The binder covers a patch of the Erwinia protein TonB where a helix rich in charged side chains lies beside a strand and a connecting loop. It is a nanobody (VHH), with three binding loops called CDR1, CDR2 and CDR3. All structures and outcomes here are in silico predictions from a model's assessment of the interface, not measurements.

Target sequence: MKILLLLLAITATCPAHADTHGIRYPDRAEQLRITGHAKVLYDIGEDGLVKNIRFTEAEPHYVFEREIVKGMKRWKFEEHHPRKDVPHEFTFASK

Starting nanobody: QVQLQESGGGLVQAGGSLRLSCAASGTTLRFSNAGWYRQAPGKEREFVATIDIVDDTNYADSVKGRFTISRDNAKNTVYLQMNSLKPEDTAVYYCAVEDIYRGGNPYWGQGTQVTVSS

Co-folded model of the target and the binder:
Amino acid sequence: MKILLLLLAITATCPAHADTHGIRYPDRAEQLRITGHAKVLYDIGEDGLVKNIRFTEAEPHYVFEREIVKGMKRWKFEEHHPRKDVPHEFTFASK
Amino acid sequence: QVQLQESGGGLVQAGGSLRLSCAASGTTLRFSNAGWYRQAPGKEREFVATIDIVDDTNYADSVKGRFTISRDNAKNTVYLQMNSLKPEDTAVYYCAVEDIYRGGNPYWGQGTQVTVSS
């Protein structure tokens, strides 16, 4: 019974960092406790690297995009299996 | 409405330098990918250089080591520094800007002529 109530609290604290494959929480947003989300489309090239990152949704705008792009550039997928218009969603929650 | 105003083109002797500017209004370059393209008479438009929102740059092989793309977010302007110019660099140079929320739909400038004499 009490464990179920703690799951809500644990869930709120566990995703406090932006944790979709090494996406950092922006320092200013963390200091100001700004939370948000973003949706992107991207391509995977022949080299397995992410290309053509496009933002389809972000709330708020102009807070998380730089760190998302920086982090996604470090992603690596299987080479020789290019894909287009791959969706991904990011959630940024404060602790 | 997005507008791009290119400047800095002109006539220069081979080996000389030019700096192109592209001043943007109606969008912020801080959250845009920007690039330079060129078109010589009778040829298709070709890629020259790009810079993304995290300042990662790419260059055509024909200009690597001679051209440098940069931007000044405070002036909302992107630049192309062109050094060691060659007659084959003669073309109309176009600025392109693509908001990260409008992927695949860049805005284009009107172009600025660069002429390199031998």
């Amino acid at each position: 019974m009490k464990i179920l109530l703690l799951l809500l609290a644990i869930t709120a604290t566990c995703p406090a960092h932006a944790d979709t494959h090494g996406i950092r929480y922006p320092d200013r947003a963390e200091q100001l406790r700004i939370t948000g989300h973003a949706k992107v489309l991207y391509d995977i090239g022949e080299d397995g690297l992410v290309k053509n990152i496009r933002f389809t949704e972000a709330e708020p705008h102009y807070v998380f995009e730089r760190e998302i792009v920086k982090g996604m550039k470090r992603w690596k997928f299987e080479e020789h299996h290019p894909r287009k218009d791959v969706p991904h969603e990011f959630t940024f929650a404060s602790k | 409405q997005v507008q791009l105003q290119e400047s800095g083109g002109g006539l220069v002797q081979a080996g000389g330098s030019l700096r192109l500017s592209c001043a943007a209004s109606g969008t912020t370059l801080r959250f845009s990918n920007a690039g330079w393209y060129r078109q010589a008479p009778g040829k298709e438009r070709e890629f020259v250089a790009t810079i993304d929102i995290v300042d990662d740059t790419n260059y055509a092989d024909s200009v690597k080591g001679r051209f440098t793309i940069s931007r000044d977010n405070a002036k909302n302007t992107v630049y192309l520094q062109m050094n060691s110019l060659k007659p084959e660099d003669t073309a109309v140079y176009y600025c392109a800007v693509e908001d990260i929320y409008r992927g695949g739909n860049p805005y284009w400038g009107q172009g600025t002529q660069v002429t390199v004499s031998s």

Residues are numbered sequentially along each chain, not by an antibody scheme. Each step edits the current lead, meaning the best design so far, beginning with the starting nanobody.

## Step 1: Y101S

What happens when Y101S puts a small polar residue in CDR3?

Result: Predicted affinity is about the same, and the current lead stays. Tyrosine rests against target F55, A58, H61 and E65 and hydrogen-bonds to E65. Serine keeps that bond, adds one to H61 and touches Y62, but leaves F55 and A58. Binder I100 loses its backbone bond to target F55 and its contact with E65, while binder D99 and R102 reach target Y62 and H61, respectively. Gains and losses appear to cancel.

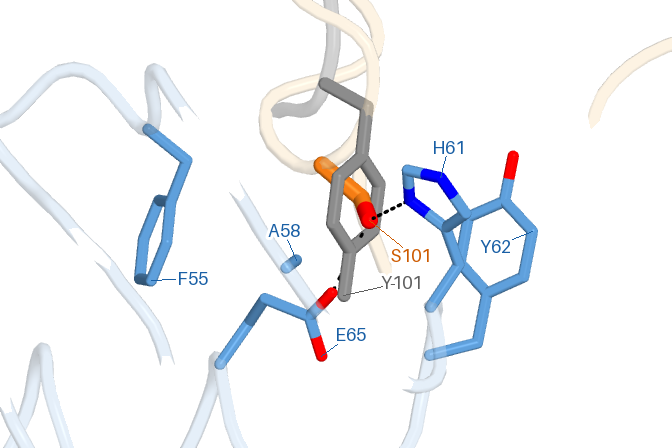
Y101S beside target F55, A58, H61, Y62 and E65, with the old side chain gray, the new one orange and target residues blue. Each close-up shows one of several predicted models, with close polar atoms joined by dashes; some don't hold up in repeat predictions, and the text doesn't count them.

## Step 2: V54E

How does an acid fare in CDR2, with V54E?

Result: The modelled interface deteriorates sharply. Valine nestles among R66, V69, K70 and K73 on the target helix, whereas the variant cannot be placed reliably. Despite the positive charges nearby, this site probably suits a compact nonpolar group lying against valine and the hydrocarbon stems of arginine and lysine.

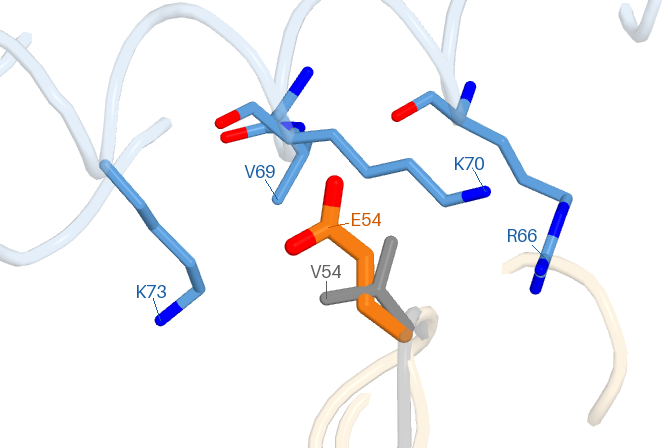
V54E laid onto the earlier pose, with target R66, V69, K70 and K73.

## Step 3: Y101Q

What does an amide do in CDR3, with Y101Q?

Result: The calculation strongly disfavors it. No dependable binding geometry replaces tyrosine's contacts with the target strand, loop and helix. Glutamine can form hydrogen bonds, as serine does, so that ability alone seems insufficient.

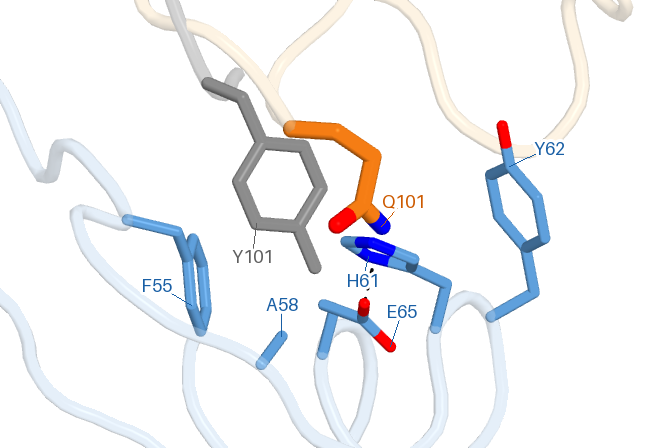
Y101Q with target F55, A58, H61, Y62 and E65.

## Step 4: R30Q and F31H

What follows from pairing R30Q and F31H in CDR1?

Result: The pair performs on a par with the current lead in silico and is not kept. Glutamine removes a positive charge near target R66 but makes no lasting contact. Histidine touches target Y62, as phenylalanine does, and binder Y101 now meets Y62 too. Either edit could mask an effect of the other.

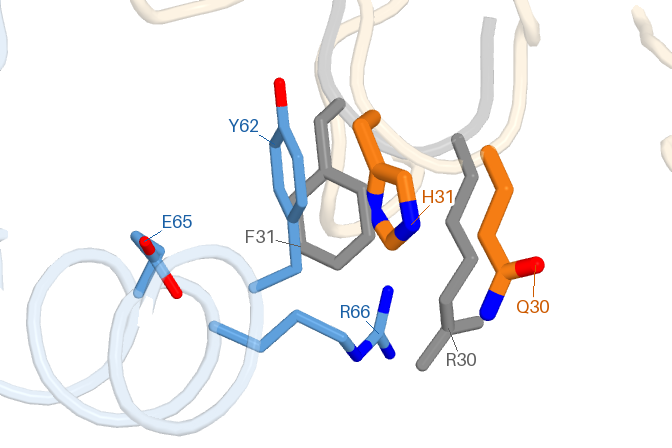
R30Q and F31H with target Y62, E65 and R66.

## Step 5: I100N

How does I100N, a polar swap in CDR3, turn out?

Result: Predicted affinity is much lower. Isoleucine lies against target F55 and E65, and its backbone hydrogen-bonds to the backbone of F55. With asparagine, the model finds no convincing complex. The nonpolar side chain may hold that backbone pairing in place.

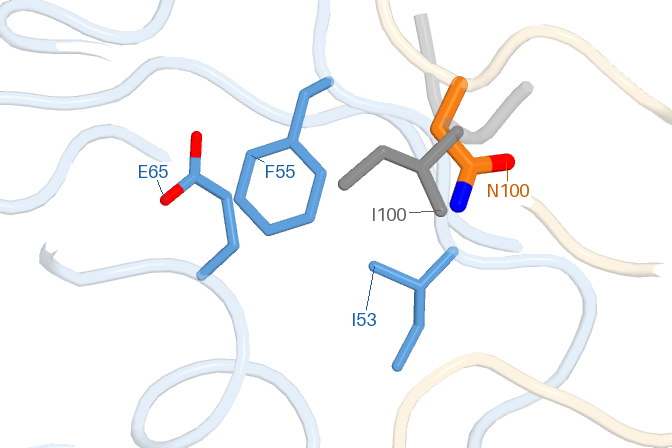
I100N with the target's I53, F55 and E65.

## Step 6: Y101F

What is the effect of removing a CDR3 hydroxyl through Y101F?

Result: The variant underperforms in silico. Phenylalanine retains the contacts with target F55, A58, H61 and E65 and adds Y62, but cannot hydrogen-bond to E65. Both tyrosine and serine make that bond, which suggests it matters.

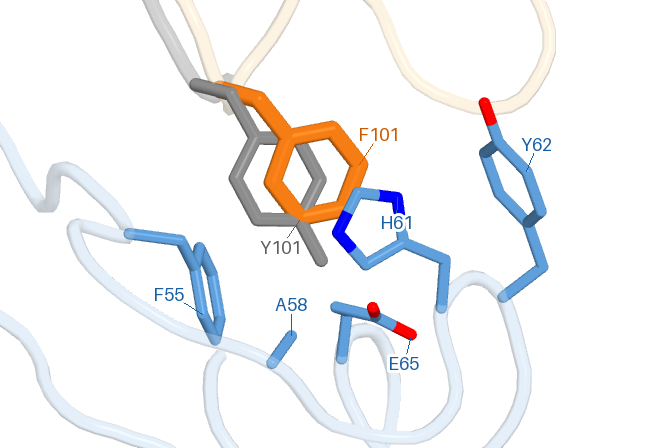
Y101F with target F55, A58, H61, Y62 and E65.

## Step 7: D52W

What happens when D52W brings a large ring into CDR2?

Result: The modelled interface deteriorates greatly. Aspartate forms a salt bridge with target K73, while the tryptophan variant has no trustworthy placement. Lost charge pairing is a likely cause, and bulk may contribute.

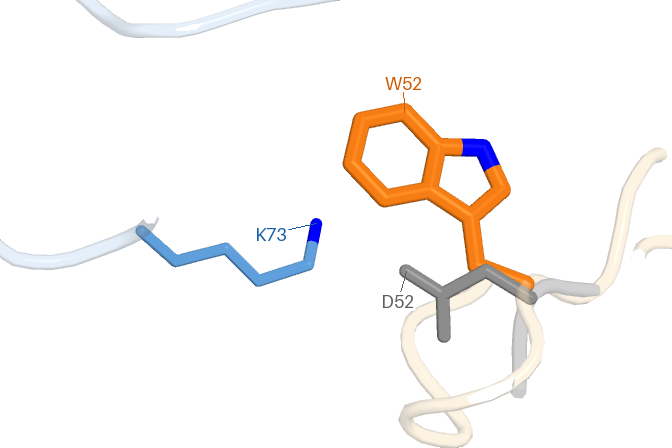
D52W laid onto the earlier pose, with target K73.

## Step 8: I53R

How does a long, positive side chain fare in CDR2, with I53R?

Result: It underperforms by a wide margin in silico. Isoleucine sits against target E65, R66 and V69, with a backbone hydrogen bond to R66. The variant's position on the target is uncertain. Arginine plausibly fits this snug site poorly and repels R66.

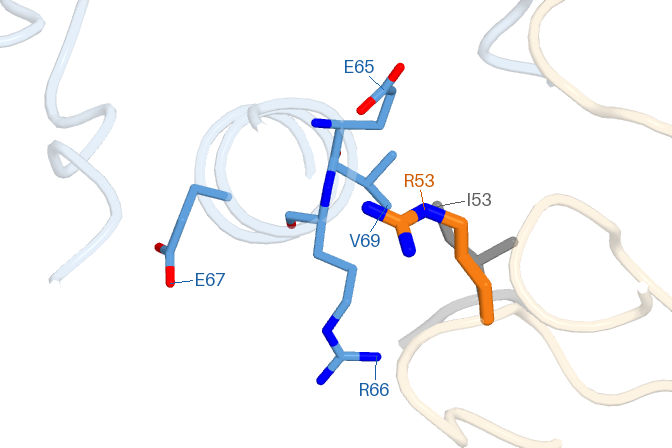
I53R laid onto the earlier pose, with target E65, R66, E67 and V69.

## Step 9: D52V and G103L

What comes of combining D52V in CDR2 with G103L in CDR3?

Result: Predicted affinity is far lower, and no reliable complex emerges. Valine cannot make aspartate's salt bridge to target K73, and leucine adds bulk where glycine only grazes target R54. The lost charge fits step 7, but neither edit can be blamed alone.

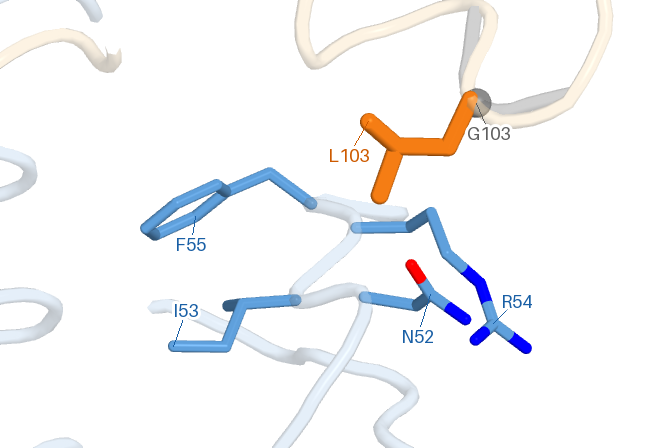
G103L laid onto the earlier pose, with the target's N52, I53, R54 and F55.

## Step 10: D56L and Y101L

What do two leucines do, with D56L in CDR2 and Y101L in CDR3?

Result: The pair is heavily disfavored by the calculation. Binder D56 lies against target K73 and forms a salt bridge with it, while binder Y101 hydrogen-bonds to target E65. Leucine can supply neither bond, and the binding geometry becomes uncertain. Each edit's share is unknown.

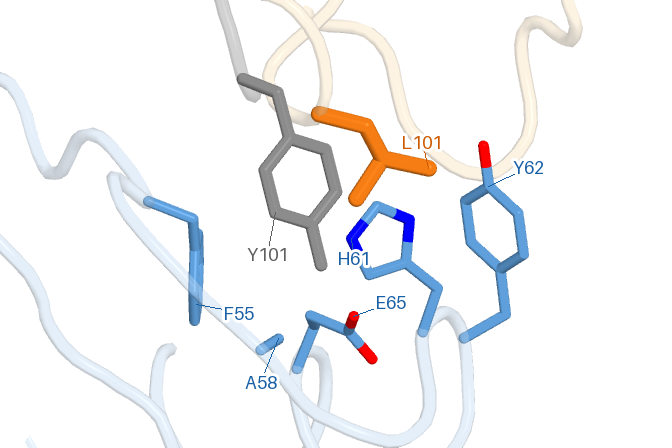
Y101L laid onto the earlier pose, with target F55, A58, H61, Y62 and E65.

## Step 11: L29F and R30P

How does CDR1 respond to L29F together with R30P?

Result: The modelled interface improves, and this design becomes the current lead. Position 30 trades a like charge near target R66 for a backbone hydrogen bond to it, and binder T28 now touches target Y62. Neither residue at 29 contacts the target consistently. Charge removal brings no net gain in step 4, so a reshaped loop may matter, though the credit belongs to the pair.

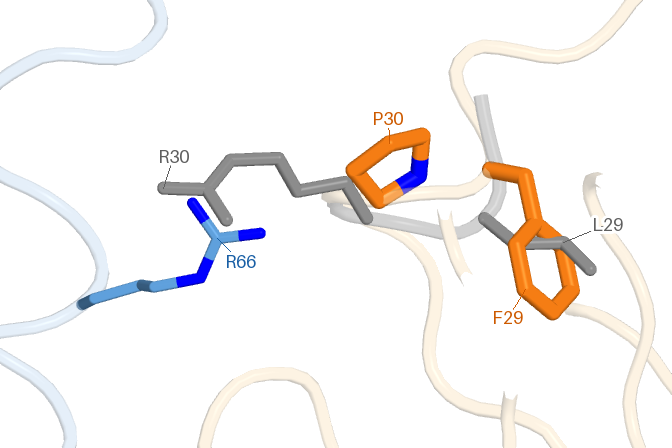
L29F and R30P with target R66.

## Step 12: D56N

What happens when D56N turns a CDR2 acid into an amide?

Result: Predicted affinity is lower. The salt bridge to target K73 disappears, asparagine merely brushes that lysine, and binder V54 loses touch with it too. Because the side chains are similar in size, the negative charge is probably what counts.

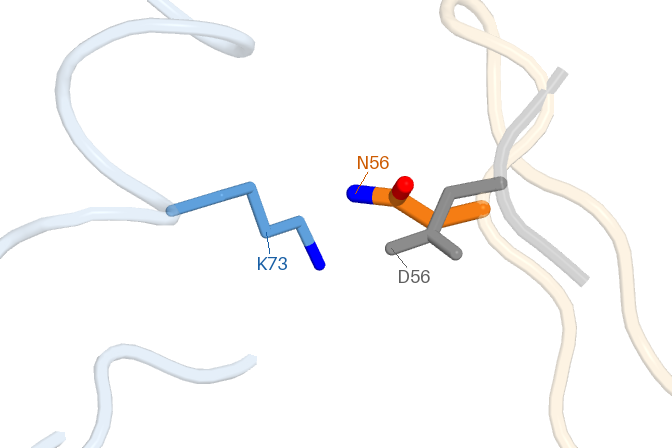
D56N with target K73.

## Step 13: Y101R

How does a positive charge fare in CDR3, with Y101R?

Result: The calculation disfavors it by a large margin. Arginine touches and hydrogen-bonds to target Y62, but gives up tyrosine's contacts with F55, A58, H61 and E65. No salt bridge to E65 forms, and the new bond seems a poor exchange.

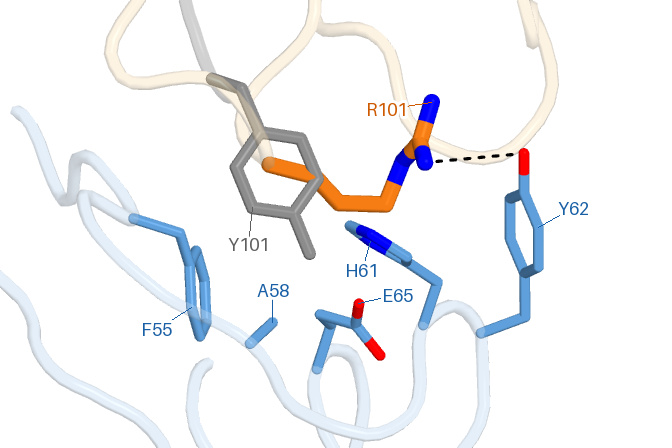
Y101R with target F55, A58, H61, Y62 and E65.

## Step 14: F31W

What does a larger CDR1 ring do, with F31W?

Result: The variant outperforms the current lead in silico and replaces it. Phenylalanine by now touches target Y62, E65 and R66, and tryptophan meets the same residues, perhaps covering them more fully. Elsewhere, binder D99 gains a hydrogen bond to target Y62, and binder Y101 reaches target E57 and Y62.

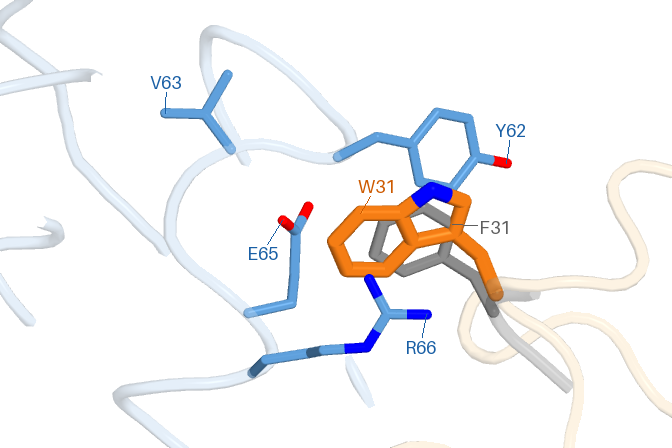
F31W with target Y62, V63, E65 and R66.

## Step 15: D99E

What follows from lengthening a CDR3 acid through D99E?

Result: Predicted affinity is higher, so the edit joins the current lead. Aspartate's hydrogen bond to target Y62 is lost, and glutamate makes no persistent target contact. The contacts do not explain this gain.

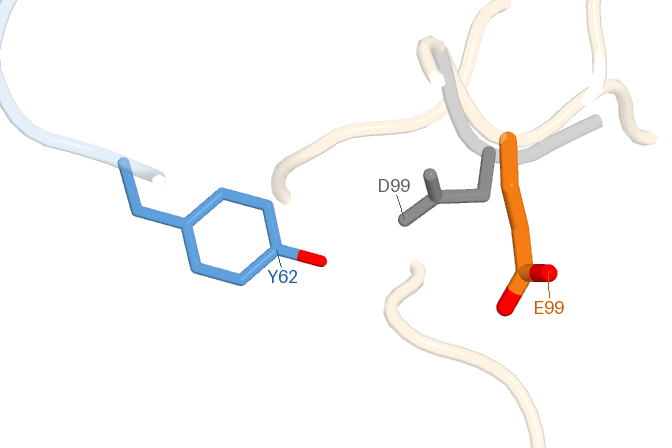
D99E with target Y62.

## Step 16: D52H

How does histidine fare in CDR2, with D52H?

Result: The modelled interface deteriorates severely. The variant lacks the acid that pairs with target K73 and cannot be docked with any certainty. Every replacement tried at 52 removes the negative charge, pointing to the salt bridge as the common loss.

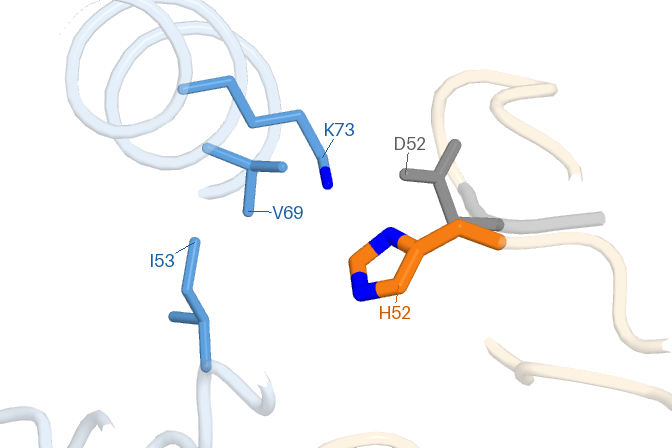
D52H laid onto the earlier pose, with the target's I53, V69 and K73.

## Step 17: V54Y

What happens when V54Y places an aromatic ring in CDR2?

Result: The variant badly underperforms in silico. Valine's fit among target R66, V69, K70 and K73 gives way to an unresolved binding geometry. Like glutamate, tyrosine is larger and more polar, and either property may be the obstacle.

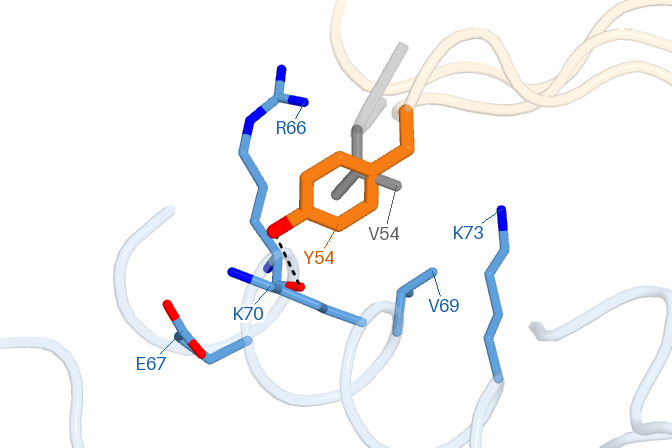
V54Y laid onto the earlier pose, with target R66, E67, V69, K70 and K73.

## What this target wants

The best design overall comes from step 15 and carries L29F, R30P, F31W and D99E. Its interface is modelled with confidence, and its predicted affinity is far higher than the starting nanobody's.

Final nanobody: QVQLQESGGGLVQAGGSLRLSCAASGTTFPWSNAGWYRQAPGKEREFVATIDIVDDTNYADSVKGRFTISRDNAKNTVYLQMNSLKPEDTAVYYCAVEEIYRGGNPYWGQGTQVTVSS

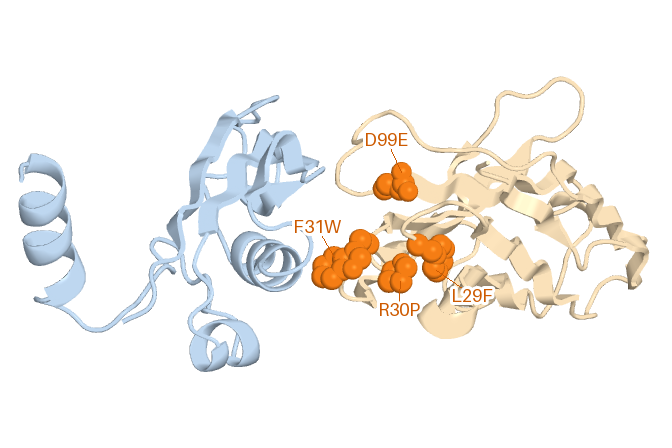
The final complex, with the target pale blue, the binder pale orange and side chains that differ from the start as orange spheres.

In CDR2, the predictions favor acids at 52 and 56 to pair with target K73, and nonpolar I53 and V54 against the helix around target R66 and V69. In CDR3, they favor I100 against target F55 and a tyrosine at 101 that spans strand and loop while hydrogen-bonding to target E65. Serine is tolerated there on the starting design, with rearranged contacts, and E99 is preferred for unclear reasons.

In CDR1, they favor F29 with P30, whose backbone bonds to target R66, and a broad tryptophan ring at 31 against target Y62, E65 and R66. They argue against neutralizing either CDR2 acid, putting larger polar or charged residues at 53 or 54, making 100 polar, or placing phenylalanine, glutamine or arginine at 101.